The target is an anti-sigma factor antagonist from Alphaproteobacteria.

Target sequence: MAFEIDHTDEATILTLSGDINISSSSELRAALSKAPAERDLIIYSAELNYIDSSGVACLIMAYKQLAAAGAKVRLANPAAALMNVLKILKFDSLFSIEND

Starting minibinder sequence: SAKEMVEANLEILEVFPEIADEGEPKQLRDLMQFLAQQIEGVEELKELAKEVEEIIEKLEKEGKKNFKKAMEELKEILKKRIN

Structure prediction before any mutation:
């Protein structure tokens, strides 16, 4: 399982693990498109090894949905695999990066 | 699928102008190189990857000249492949 989604009263929780690529991204996109846009999306990626452009596109879609409703995508202690790709693309500025 | 990869890359490209700094053409070059690598990884898209590399070469040769034109050219070839 490359991801899990949980819902709380205040946020949608996305946990990324393993590899996010074209084979897993259609399910990720479907799951994120169902998430309520009025709540923040918190992304945990500690066990993420790899993410390609298809996975990043899913996160962009989620960003656009939440931004339209005034909510944020928040990255909780993002793994290097995620941050390296986001920095190349300059999309790290779209997300709230929260390090402990 | 090949179509899904092209759609993902186009989706990334559509958002890029909102955060782009036209005074820093390296940002666009890095994006295009990343996208070319993703596209090249799909056998059915190797010819498209060559087209992206040609746009990168034009951008490098022309420097700051036509950042926006390179973006539009890239969008056009990706959209053509979807359709």
């Amino acid at each position: 399982m490359a991801f899990e989604i949980d819902h709380t009263d205040e946020a949608t929780i996305l946990t990324l693990s393993g590899d996010i690529n074209i084979s897993s991204s259609s399910e990720l996109r479907a799951a994120l498109s169902k998430a309520p846009a009025e709540r923040d999306l918190i992304i945990y990626s500690a066990e993420l090894n790899y993410i390609d452009s298809s996975g990043v596109a899913c996160l962009i879609m989620a960003y656009k949905q939440l931004a339209a409703a005034g909510a944020k995508v928040r990255l909780a202690n993002p793994a290097a695999a995620l941050m390296n790709v986001l920095k190349i693309l300059k999309f790290d500025s779209l997300f709230s990066i929260e390090n402990d | 699928s090949a179509k899904e990869m092209v759609e993902a890359n186009l989706e990334i490209l559509e958002v890029f102008p909102e955060i782009a700094d036209e005074g820093e053409p390296k940002q666009l070059r890095d994006l295009m190189q990343f996208l070319a690598q993703q596209i090249e990884g799909v056998e059915e898209l190797k010819e498209l990857a060559k087209e992206v590399e040609e746009i990168i070469e034009k951008l490098e040769k022309e420097g700051k000249k036509n950042f926006k034109k390179a973006m539009e050219e890239l969008k056009e070839i990706l959209k053509k492949r979807i359709n």

All structures here are predicted, and every statement about binding is computed from them rather than measured.

## Mutant 1: I12Q

I12Q, in binder helix 1, is annotated as probably a far worse binder than the starting design. Binder I12 lies against target S53, V56, A57, L89 and F91, a mostly hydrophobic patch, whereas the Q12 mutant cannot be placed reliably on the target. Burying a polar amide among these side chains is presumably costly. The starting design remains the reference, the design on which the next mutation is made.

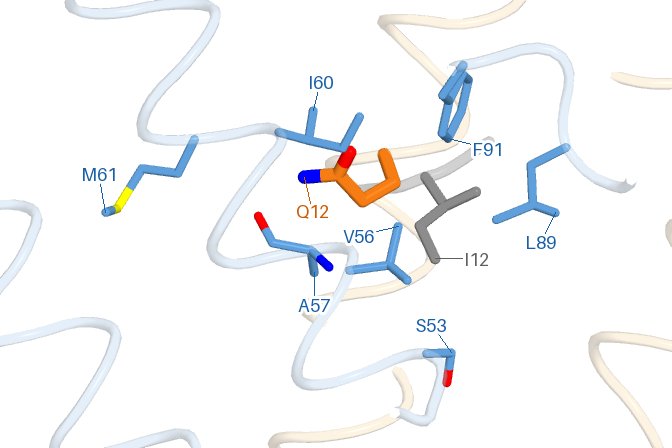
I12Q laid onto the earlier design's pose, with the old side chain gray, the new one orange and target residues, including V56, L89 and F91, blue. Here and below, any dashes link polar atoms that lie close in one sampled model; the description keeps to bonds found in a majority of the models.

## Mutant 2: F16W

Per the model, binding after F16W moves upward relative to the reference. In helix 1, F16 only grazes target L89 and F91. W16 rests against F91 and forms a hydrogen bond to the L89 backbone. The indole offers a larger aromatic face and an NH donor that phenylalanine lacks, and both plausibly help. F16W is carried forward.

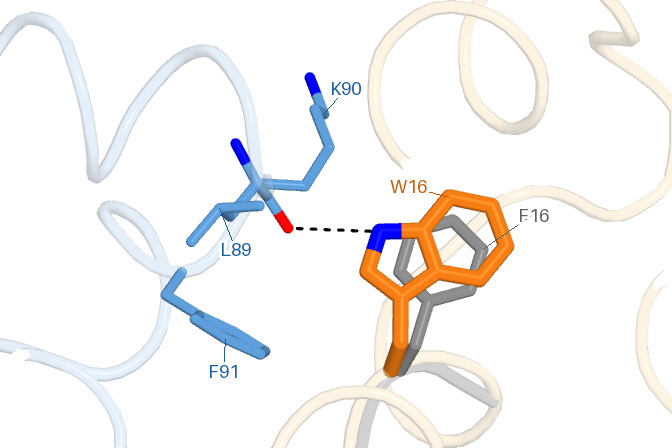
F16W beside target L89, K90 and F91.

## Mutant 3: G41L

With G41L, the binder is expected to bind about as tightly as the reference. G41, in helix 2, has no consistent contact with the target, and leucine only brushes target Y50. The added side chain seems to bury too little surface to matter. G41 stays.

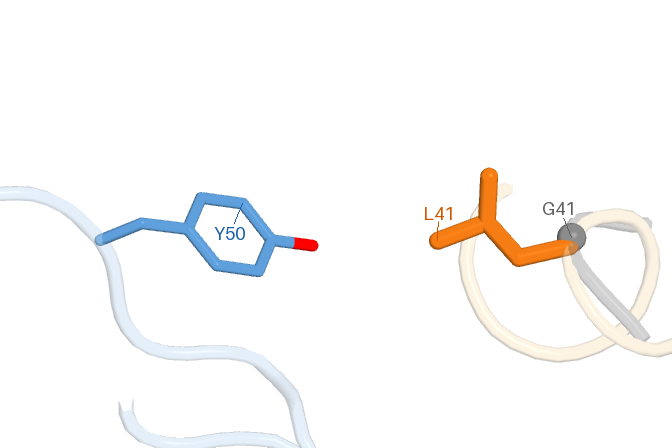
G41L with target Y50.

## Mutant 4: E11A

The E11A mutant's predicted engagement with the target fades. Binder E11, in helix 1, forms a salt bridge with target R29 and leans on target A57. Alanine keeps only a faint touch on A57, so the loss of the charge pair is the likely cost, perhaps along with some packing. The reference is unchanged.

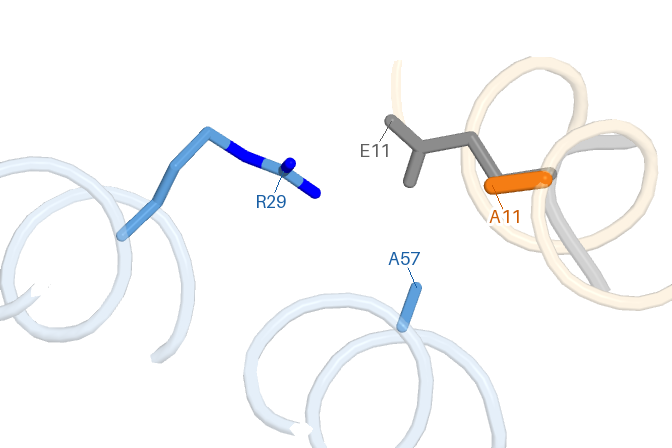
E11A with target R29 and A57.

## Mutant 5: E11R

E11R is predicted to make a far looser binder than the reference. Where glutamate pairs with target R29 and contacts A57, arginine leaves the model without a dependable bound arrangement. A positive charge facing R29 probably adds repulsion to the loss of the salt bridge, which would explain a larger drop than with alanine. E11 stays.

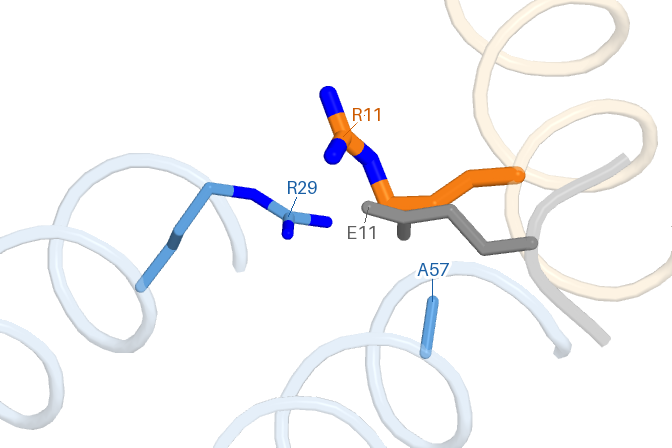
E11R with target R29 and A57.

## Mutant 6: N9E

If the binder takes on N9E, its engagement with the target is expected to be roughly preserved. N9, in helix 1, hydrogen-bonds to target S53. Glutamate also makes that bond and adds some packing against the same serine. Either side chain can apparently partner the hydroxyl, and the extra contact brings no clear benefit. The reference keeps N9.

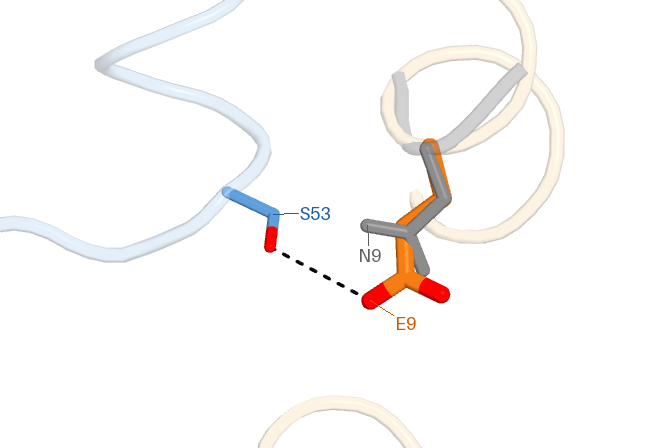
N9E beside target S53.

## Mutant 7: I12V

The prediction marks I12V as probably a far worse binder. In the current reference, I12 contacts target S53, V56 and F91. V12 touches L89 and F91 but no longer reaches S53 or V56, and binder Q38 also loses its packing against target S53. Valine is just one carbon smaller, which suggests that this site needs a close fit as well as hydrophobicity. I12 stays.

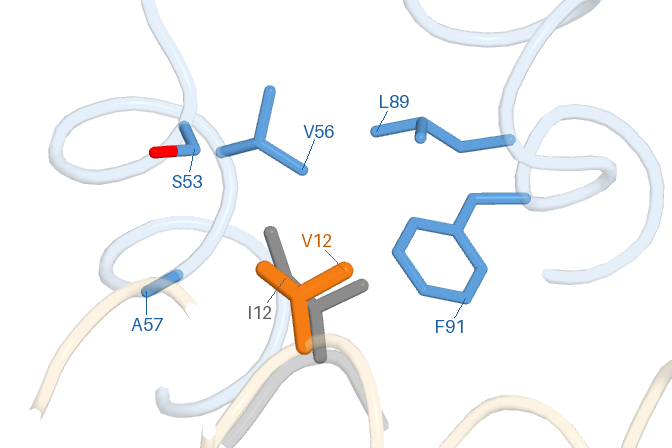
I12V among target S53, V56, A57, L89 and F91.

## Mutant 8: Q38I

Per the model, binding after Q38I moves sharply downward. Q38, in helix 2, sits against target D52 and S53 and hydrogen-bonds to the S53 backbone. With isoleucine, no trustworthy complex emerges. A branched hydrocarbon cannot make that bond and probably suits this polar spot poorly. The mutation is dropped.

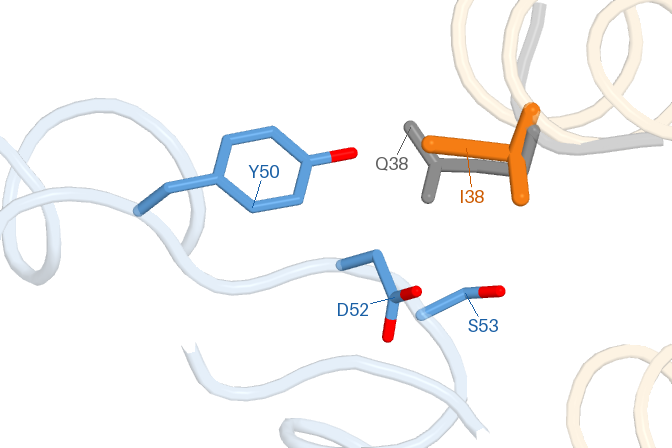
Q38I with target Y50, D52 and S53.

## Mutant 9: Q27F

With Q27F, the binder is expected to bind less tightly. Both side chains at this helix 2 position lie against target K90, and the mutant even gains a contact between binder I12 and target L89. The contacts do not explain the decline. Q27 stays.

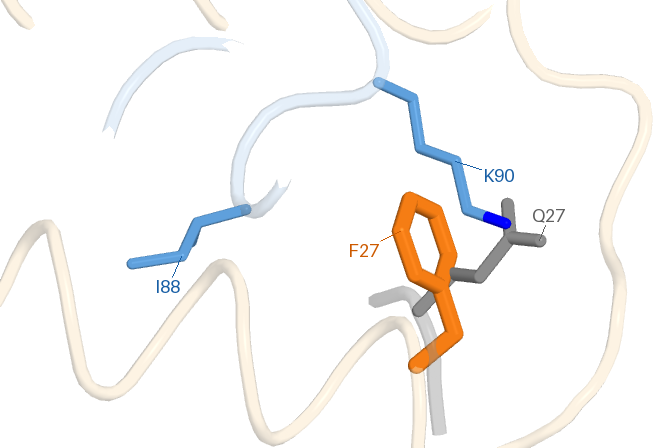
Q27F with target I88 and K90.

## Mutant 10: I19W

The I19W mutant's modelled engagement with the target weakens. I19, in helix 1, nestles against target F91 and L94, while W19 contacts target K90 instead. The bulky ring probably cannot fit where isoleucine does, and so gives up that hydrophobic packing. The reference keeps I19.

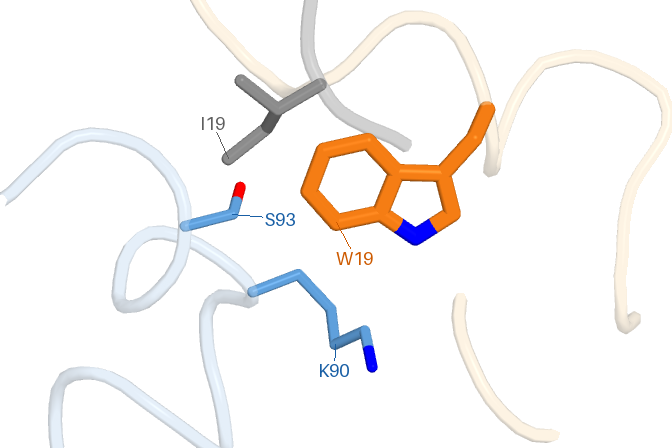
I19W with target K90 and S93, the old binder laid onto the new pose.

## Mutant 11: E11D

E11D is predicted to make a looser binder than the reference. Glutamate's salt bridge with target R29 and its contact with A57 give way to a marginal touch on R29. Aspartate has the same charge but is one methylene shorter, so reach appears to matter too. E11 stays.

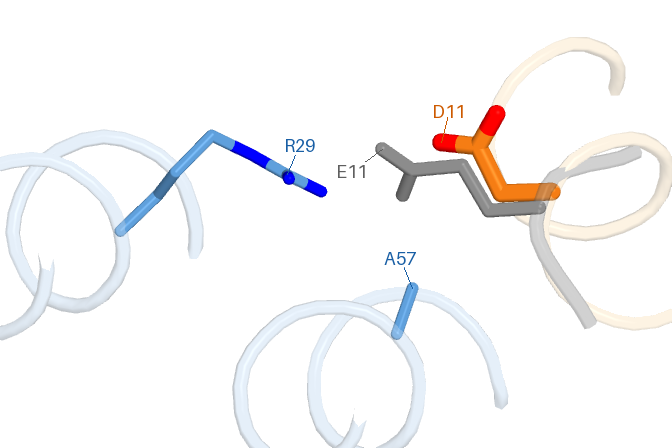
E11D with target R29 and A57.

## Mutant 12: V15L

If the binder takes on V15L, its engagement with the target is expected to be enhanced. In the reference, V15 of helix 1 contacts only target I60, whereas leucine spans I60 and F91. Elsewhere, binder I12 gains a contact with target L89, and binder A20 with target K90. The longer side chain seems to fill the hydrophobic patch better and may help seat the helix. V15L joins F16W in the reference.

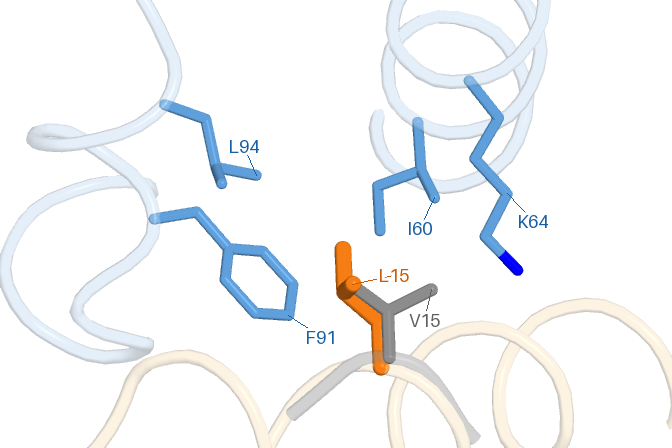
V15L with target I60, K64, F91 and L94.

## Mutant 13: F34V

F34V is annotated, by prediction, as a far worse binder. The F34 ring, in helix 2, covers target S53, V85 and L89. With valine, the model finds no convincing way to dock the binder, probably because the short side chain cannot bridge these residues. The mutation is not kept.

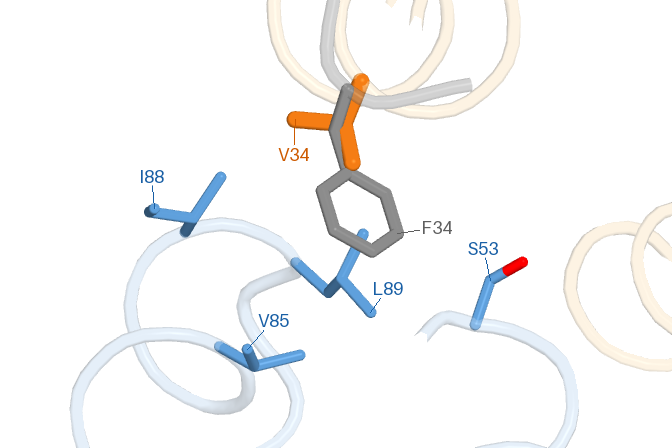
F34V with target S53, V85, I88 and L89.

## Mutant 14: A8F

Per the model, binding after A8F moves steeply downward. A8, in helix 1, sits against target S54. Phenylalanine keeps that contact and also reaches target I22, R29 and A57, but binder I12 loses target V56 and L89. The ring may wedge the helix away from the hydrophobic patch, trading valuable contacts for less useful ones. A8 stays.

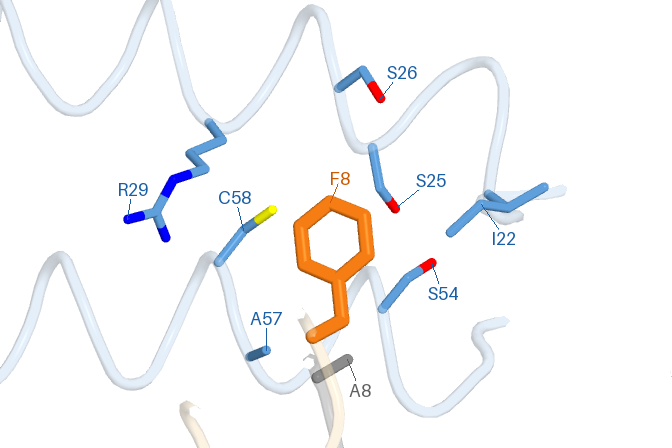
A8F among target residues including I22, R29, S54 and A57.

## Mutant 15: F34L

With F34L, the binder is expected to bind much less tightly. Phenylalanine's packing against target S53, V85 and L89 again gives way to an uncertain placement of the binder. Leucine is larger than valine yet is no adequate substitute either, suggesting that the site needs the length or flat shape of an aromatic ring. The reference is unchanged.

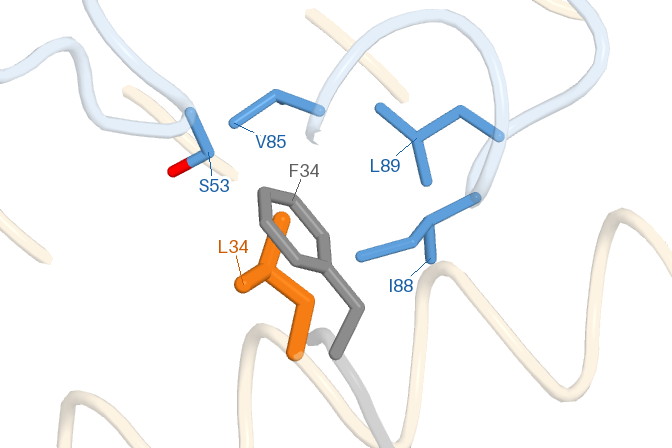
F34L with target S53, V85, I88 and L89.

## Mutant 16: F34Y

The F34Y mutant's predicted engagement with the target intensifies. Tyrosine retains phenylalanine's contacts with target S53, V85 and L89 and adds a hydrogen bond to the S53 backbone. The gain plausibly comes from the hydroxyl finding a partner while the ring keeps its packing. F34Y is carried forward.

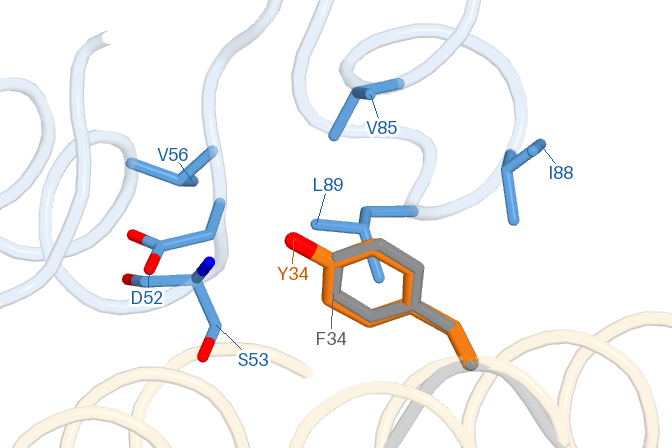
F34Y among target residues including S53, V85 and L89.

## Final design

The best design combines F16W, V15L and F34Y. It is predicted to bind far better than the starting design, and its interface is modelled with confidence.

Final sequence: SAKEMVEANLEILELWPEIADEGEPKQLRDLMQYLAQQIEGVEELKELAKEVEEIIEKLEKEGKKNFKKAMEELKEILKKRIN

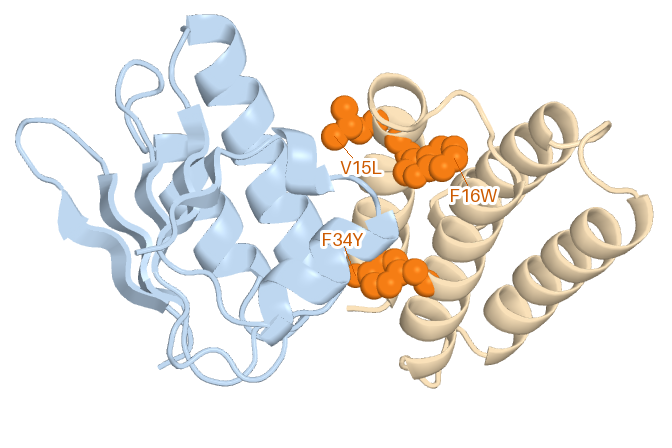
The whole final complex, with the target pale blue, the binder pale orange and the side chains changed by V15L, F16W and F34Y as orange spheres.

## What this target wants

The predictions favor closely fitted hydrophobic side chains on binder helix 1, facing target V56, I60, L89, F91 and L94: isoleucine at positions 12 and 19, and leucine at 15. They also favor aromatic residues that both pack and hydrogen-bond to the target backbone, as binder W16 does at target L89 and binder Y34 at target S53.

Among polar contacts, the model prefers binder E11, which has the charge and length to pair with target R29, and binder Q38, which bonds to the target S53 backbone. Binder position 9 accepts asparagine or glutamate, and leucine at 41 makes little difference.

The predictions argue against a smaller or polar residue at binder position 12, valine or leucine at 34, and isoleucine at 38, and against shortening E11 or removing or reversing its charge. They also disfavor the large rings tried at 8, 19 and 27. Added bulk appears to help where it extends existing packing without displacing it.